Designing a minibinder against (R)-mandelonitrile lyase

The target is (R)-mandelonitrile lyase from Pseudomonadota, or possibly one domain of it: VFFVCAYIYSYPSFSQKSEVSIVNDNTTTTTSKPTIIGSPKIFTGAVFIDPIFSSQNNREYEMAKVTFLPGSHSNWHSHPGGSTMYITDGLGWTQIEGQPKKILHVGDVVWTPPGVRHWHGATDKNAMTHIVINGLKNNSVVIWNEPVTSQEYLGK

The starting binder is: GLSEETLQAIYDIVKRHMEAGLPFGAAINEVADLADELGMSMEEFNEAQESARLALKELREMQ

A model of the two together, with the target as the first chain:
């Protein structure tokens, strides 16, 4: 014998008072947001950020689409809550501190654990676009550090 | 350390963007401009970002 509890938020009908709650608490739809030009304090070259959503309520992460023109890249940085990148267009580079530079191809998914210093951007010849999801921890999604030097960016 | 005046300016930036329906990232971009004007170190800029996010949280709770 199964005990089956069904909650029906019915069109008020019928012989049984059941509750099926369709919870739409804090459901939102976002249609458009202005493109943000990446600050030269934290990016080298032309970088465009299209926010998708920011953290709020019970959503402890944020999401953006970021486009790097050829030769552009981030500073060194880390993510207190970790970072996931999904490469959607172009060809990029990334480097975890202490490791060799790696190539980013369309379709790549890159997880950067909390506290790991890294940088990423386009190659010197091709633009690159990625979706990023950054976790919120201690009221922060990113800790910015020094610019990546030309030698680091262009190196092996 | 950021001065109280700087923290208030950051709060005001976030408030204006929120009231205009602009994304939080745009507020951070203006905070970065302020950081450049004031010669903030990277450590100070990271503090400014944290202050901005705290301001956003506080402003949302007031709505």
């Amino acid at each position: 014998v199964f005990f089956v509890c069904a909650y029906i938020y019915s069109y008020p009908s019928f012989s049984q008072k059941s509750e099926v709650s369709i919870v739409n608490d804090n459901t939102t739809t976002t249609t458009s947001k202005p493109t943000i030009i990446g600050s030269p304090k934290i990016f080298t070259g032309a970088v465009f950020i299209d926010p998708i959503f920011s953290s709020q309520n019970n959503r402890e992460y944020e999401m953006a689409k970021v486009t790097f023109l050829p030769g552009s890249h981030s500073n060194w940085h880390s993510h207190p809550g970790g970072s996931t990148m999904y490469i959607t267009d172009g060809l990029g580079w990334t480097q975890i501190e202490g490791q060799p530079k790696k190539i980013l191809h369309v379709g790549d998914v890159v997880w950067t654990p909390p506290g790991v210093r890294h940088w990423h951007g386009a190659t010197d010849k091709n633009a690159m676009t990625h979706i990023v999801i950054n976790g919120l921890k201690n009221n922060s999604v990113v800790i910015w550090n020094e610019p990546v030097t030309s030698q680091e960016y262009l190196g092996k | 350390g950021l001065s109280e005046e700087t923290l208030q300016a950051i709060y005001d930036i976030v408030k204006r963007h929120m009231e205009a329906g602009l994304p939080f990232g745009a507020a951070i971009n203006e905070v970065a401009d302020l950081a450049d004007e004031l010669g903030m170190s990277m450590e100070e800029f990271n503090e400014a970002q944290e202050s901005a996010r705290l301001a956003l949280k506080e402003l949302r709770e007031m709505q």

All structures and outcomes here are computed, so statements about binding describe a predicted interface and rest on no experiment.

The first step, A35Q, is expected to reduce affinity. Ala35, in the binder's second helix, rests against target Lys41. Glutamine keeps that contact, but binder Met40 loses its backbone hydrogen bond to the lysine and binder Phe45 no longer touches it. The longer side chain may disturb its neighbours. The starting binder remains the working design.

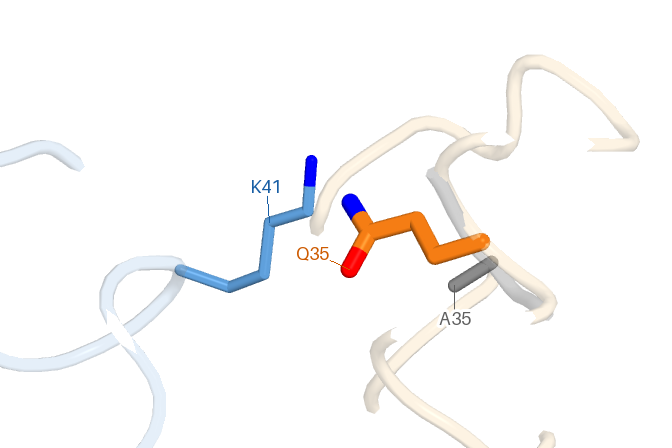
A35Q beside target Lys41, with the old binder laid onto the new pose; the old side chain is gray, the new one orange and target residues blue. In every panel, a dashed line is a polar contact in that particular model; the text counts only contacts that most of the models share.

A35L/R53H is also expected to reduce affinity. Leu35 makes no lasting contact with the target. In the third helix, His53 still lies against target Leu136, Asn139 and Val141, but lacks the salt bridge that the longer, charged arginine makes to target Glu62. Either replacement could be responsible, and neither is kept.

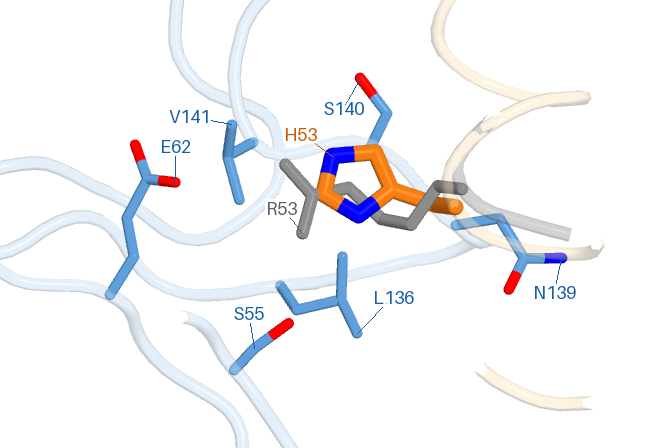
R53H among target Ser55, Glu62, Leu136, Asn139, Ser140 and Val141.

With A32V, in the second helix, a reduction in affinity is expected. Both alanine and valine only graze target Ser39, yet the binder shifts, parting its Pro23 from target Pro51 and its Arg53 from target Leu136. The branched side chain may fit poorly in this helix, and Ala32 stays.

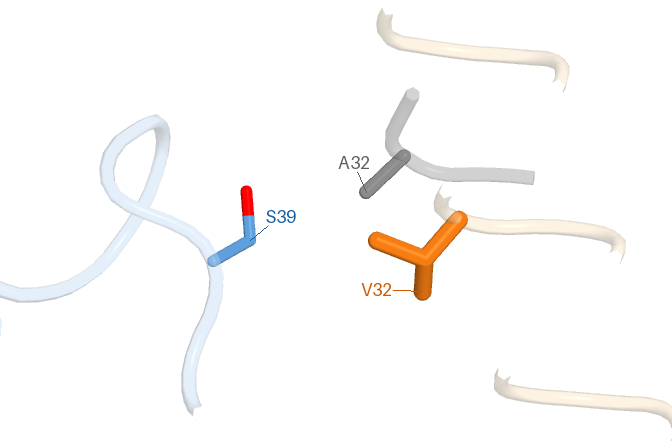
A32V next to target Ser39.

A35K/R60K is expected to leave affinity about the same. Lys35 gives up the contact with target Lys41. In the third helix, Arg60 hydrogen-bonds to the backbone of target Ser55 and leans on target Gln56, whereas Lys60 merely brushes Ser55. These contacts appear dispensable in this combination, but the pair is not adopted.

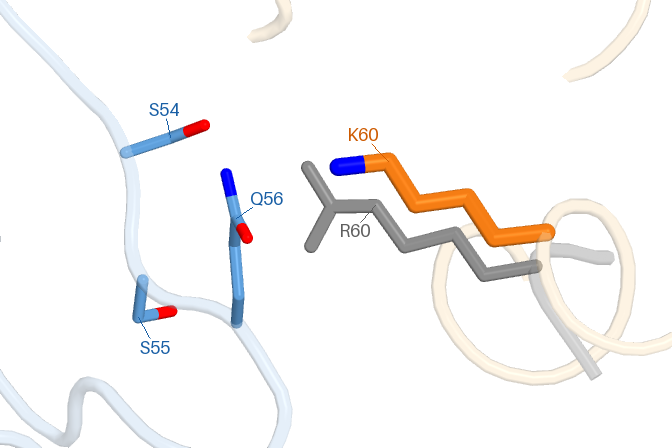
R60K near target Ser54, Ser55 and Gln56.

The next step, F45Q, is expected to reduce affinity greatly. From the third helix, Phe45 lays its ring against target Lys41, Ile42 and Trp144. With glutamine there, the binder cannot be placed reliably on the target. A flexible polar amide is probably a poor substitute for a ring on this largely nonpolar patch, and Phe45 is retained.

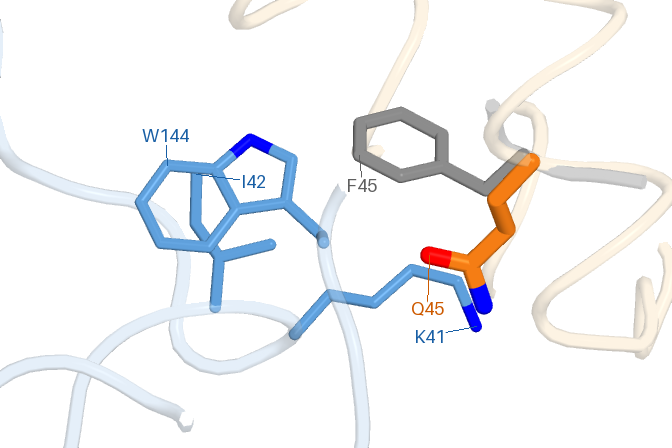
F45Q laid onto the earlier pose, with target Lys41, Ile42 and Trp144.

M18R, in the first helix, is expected to enhance affinity. Neither methionine nor arginine touches the target consistently. Elsewhere, binder Pro23 takes over from binder Asn29 against target Ile36, and the backbone bond from binder Met40 to target Lys41 disappears. These changes do not explain the gain. Arg18 enters the working design.

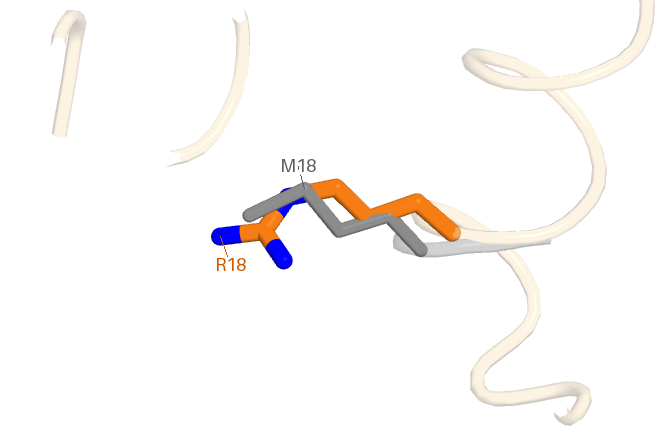
M18R, with no target residue close enough to draw.

For L22N/L56N, a large reduction in affinity is expected. Position 22 lies in the loop before the second helix and position 56 in the third helix, and neither holds a target contact before or after. Binder Pro23, however, leaves target Ile36 and Pro51. The leucines may support the binder's own fold in a way that polar asparagine cannot, and both stay.

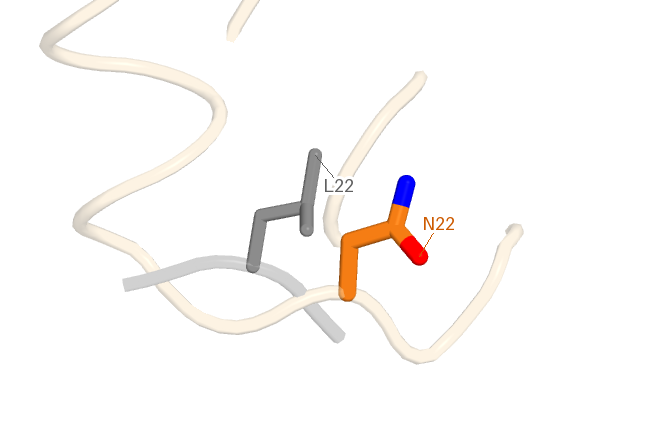
L22N from the paired replacement, with no target residue in range.

P23D/L54Y brings little expected change in affinity. Pro23 touches target Lys33, Pro34, Ile36 and Pro51; Asp23 keeps only Pro51 but adds a hydrogen bond to target Ser54. In the third helix, Tyr54 settles against target Asn139, which leucine hardly reaches. Gains and losses may cancel, and the working design is unchanged.

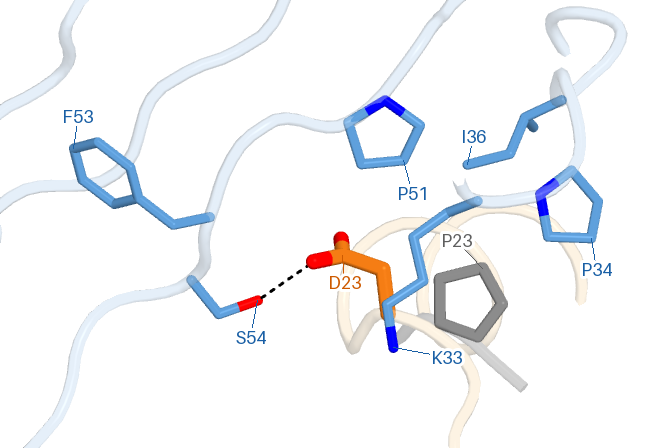
P23D with target Lys33, Pro34, Ile36, Pro51, Phe53 and Ser54.

Made alone, L22N is expected to reduce affinity, and it is discarded. Asn22 again has no stable partner on the target, so the effect is probably indirect, perhaps through the shape of the loop. The penalty is smaller than for L22N/L56N, which suggests that Asn56 adds to the damage in that pair.

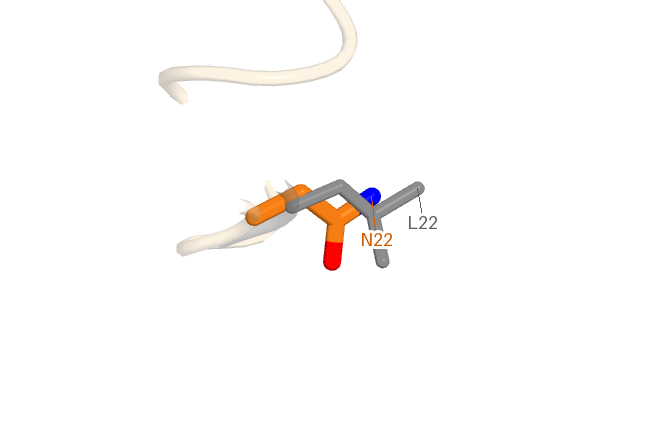
L22N alone, with no target residue near enough to show.

M62Q is expected to have little effect on affinity. This position, at the end of the third helix, engages the target with neither side chain. Binder Leu54 gains a contact with target Asn139, to no evident benefit, and Met62 remains.

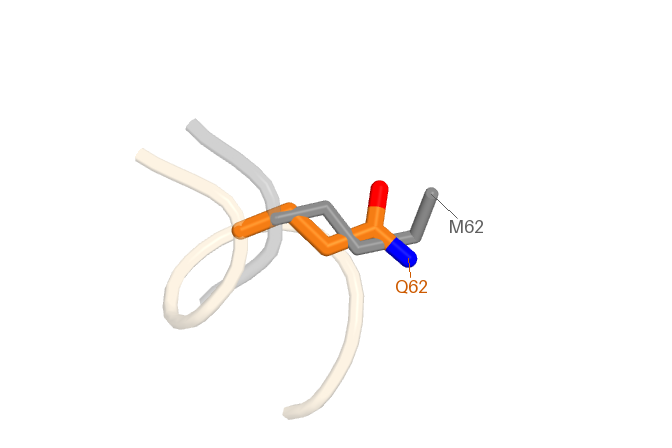
M62Q, with no target residue within drawing distance.

After G25F/F45Y, expected affinity is again about level. Gly25, in the second helix, scarcely meets target Ile36, while Phe25 spreads over target Pro51, Glu62, Met63 and Ala64. Tyr45 keeps the contacts with target Lys41 and Ile42 and also reaches Trp144. Another aromatic ring thus seems acceptable at position 45, at least in this pair, but the added contact earns nothing and the pair is set aside.

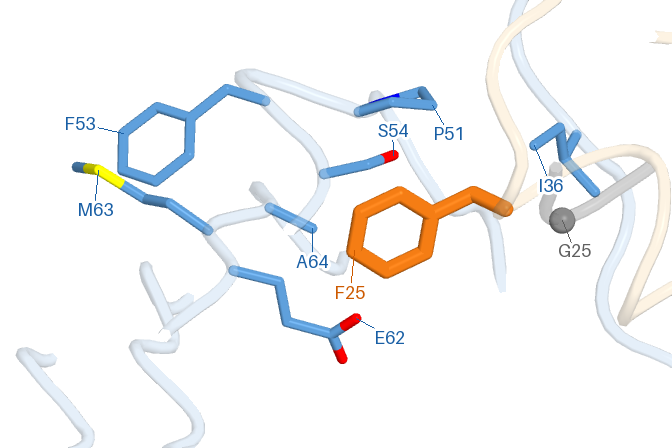
G25F facing target residues that include Ile36, Pro51, Glu62, Met63 and Ala64.

P23K/R60F is expected to reduce affinity sharply. Of the proline's target partners, Lys23 retains only Lys33, which carries the same charge. Phe60 cannot make the arginine's hydrogen bonds to target Ser54 and Ser55, and it finds no lasting contact. The binder shifts on the target. The two effects cannot be separated, and both replacements are dropped.

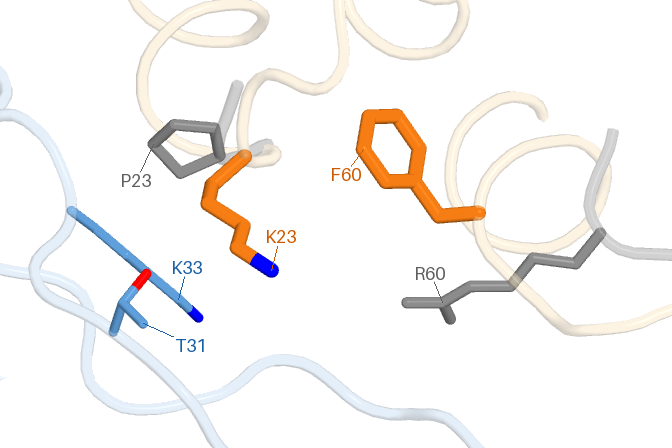
P23K/R60F with target Thr31 and Lys33, the old binder laid onto the new pose.

The step I28M, in the second helix, is likewise expected to reduce affinity greatly. Neither side chain has a steady target partner. Binder Pro23 loses target Ile36 and binder Glu50 its backbone bond to target Asn139, but other contacts form, so the interface offers no clear explanation. Ile28, which is kept, may help hold the helices together.

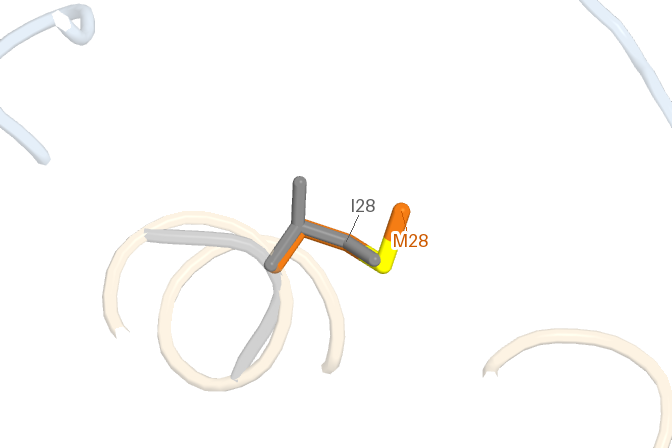
I28M, with the old binder laid onto the new pose and no target residue close enough to draw.

Reduced affinity is expected from A35D/R60Y. Asp35 adds a salt bridge to the existing contact with target Lys41. Tyr60 rests on target Asn57 in place of the arginine's contacts with target Ser54, Ser55 and Gln56, and binder Pro23 loses much of its packing. A new charge pair evidently does not guarantee a net gain, and the working design stands.

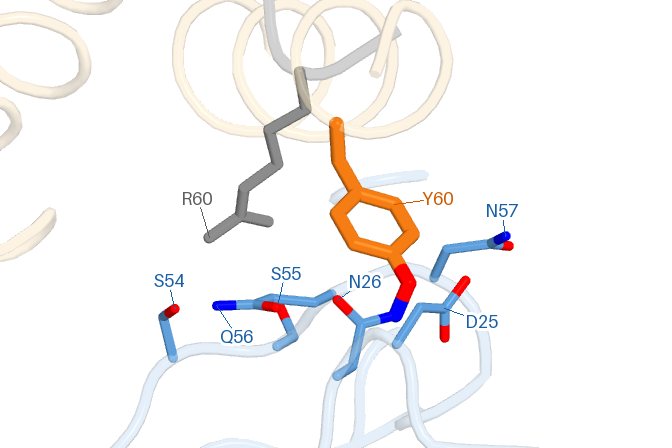
R60Y near target Asp25, Asn26 and Ser54 through Asn57.

A26V/M42Q is expected to enhance affinity. In the second helix, Ala26 only skims target Ile36, whereas the larger Val26 fits against both Ile36 and Pro51, a plausible hydrophobic match. In the third helix, Gln42 trades methionine's packing against target Trp144 for a hydrogen bond to its backbone, while still touching target Asn145. The binder moves, bringing its Arg18 to target Gln56 and its Leu22 to target Lys33. Neither replacement can be credited alone, and both join the working design.

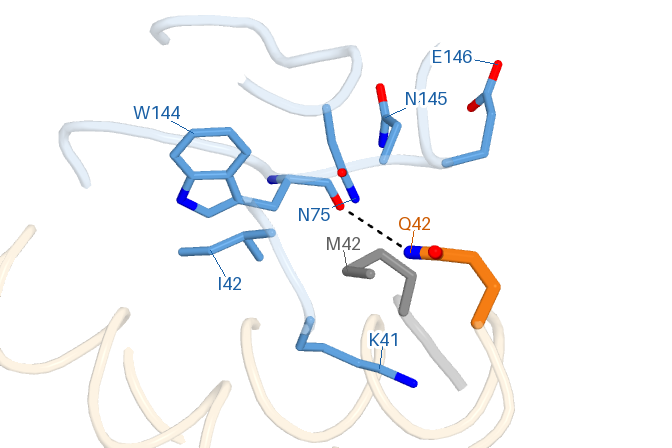
M42Q with target Lys41, Ile42, Asn75, Trp144, Asn145 and Glu146.

R53Q is expected to leave affinity essentially unchanged. In the new pose, Arg53 has no salt bridge to target Glu62; it hydrogen-bonds to the backbone of target Asn138 and runs along Asn138 to Ser140. Gln53 touches only Ser140, so the arginine's extra reach seems to matter little here. The replacement is not carried forward.

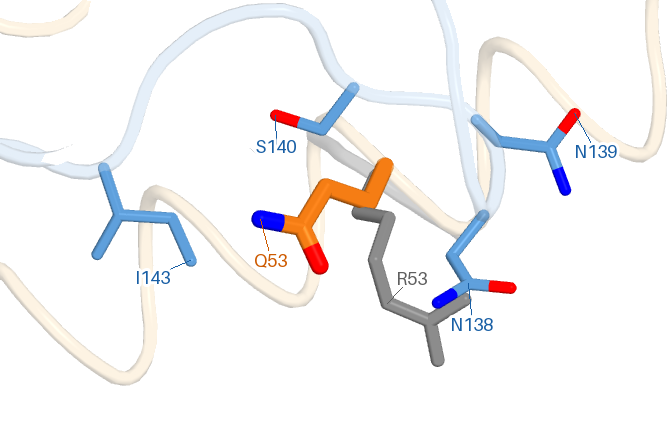
R53Q beside target Asn138, Asn139, Ser140 and Ile143.

No appreciable change in affinity is expected from D36S. Asp36, in the second helix, lies against target Lys41, while the shorter serine only grazes target Pro40 and Lys41. An acid beside this lysine appears optional, though Asp36 stays.

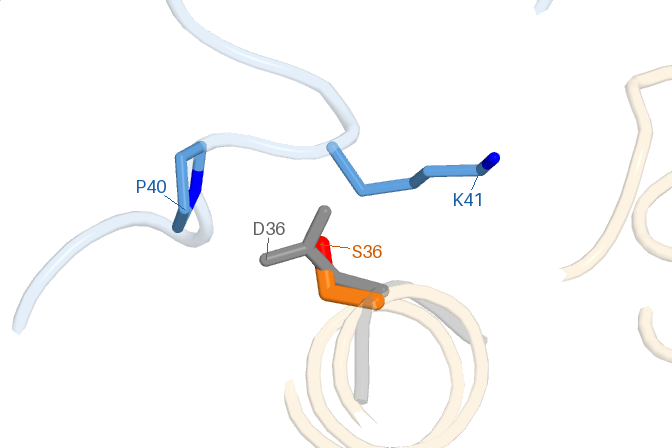
D36S next to target Pro40 and Lys41.

F24Y/L56R is expected to keep affinity much as it is. Tyr24, in the second helix, preserves the backbone bond to target Glu62 and the contact with Ser140, but loses target Val141. Where Leu56 simply touches target Asn139, Arg56 also hydrogen-bonds to it and to target Ser55, and reaches Leu136. Meanwhile binder Arg18 lets go of target Gln56. The exchanges may balance, and the pair is not taken up.

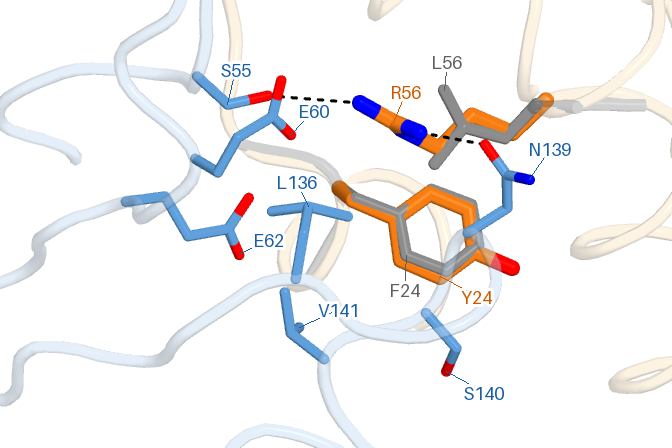
F24Y/L56R among target Ser55, Glu60, Glu62, Leu136 and Asn139 through Val141.

The best design overall carries M18R/A26V/M42Q, which together are expected to enhance affinity greatly over the start, and its interface is predicted with confidence. Its sequence is: GLSEETLQAIYDIVKRHREAGLPFGVAINEVADLADELGMSQEEFNEAQESARLALKELREMQ

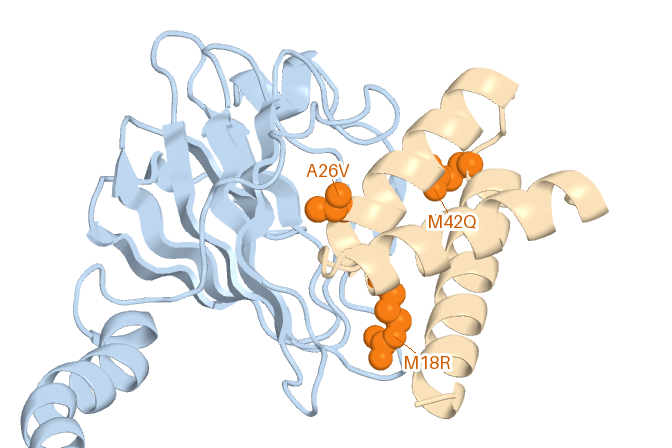
The whole final complex, with the target pale blue, the binder pale orange and the side chains that differ from the start as orange spheres.

The predictions favor a binder that covers the target's nonpolar patches and hydrogen-bonds to the backbone around them. The clearest preference is for an aromatic ring at binder position 45, against target Lys41, Ile42 and Trp144. A compact hydrophobic valine at 26, on target Ile36 and Pro51, is favored together with a glutamine at 42 that bonds to the backbone of target Trp144. Arginine is preferred to methionine at 18. Around these, the backbone of binder Phe24 and Gly25 bonds to target Glu62, binder Asn29 bonds to the backbone of target Ile37 and Ser39, and binder Arg60 pairs with target Glu60.

The predictions also favor keeping binder Leu22, Ile28 and a small Ala32, all of which matter even when they make little or no contact with the target. No variant at binder position 35 improves on alanine. Glutamine at 45 is best avoided, as probably is asparagine at 56, and aromatic residues at 60 are suspect, although they are tried only in pairs. Binder positions 36 and 62, and 53 in the final pose, accept a neutral polar side chain with little expected change in affinity.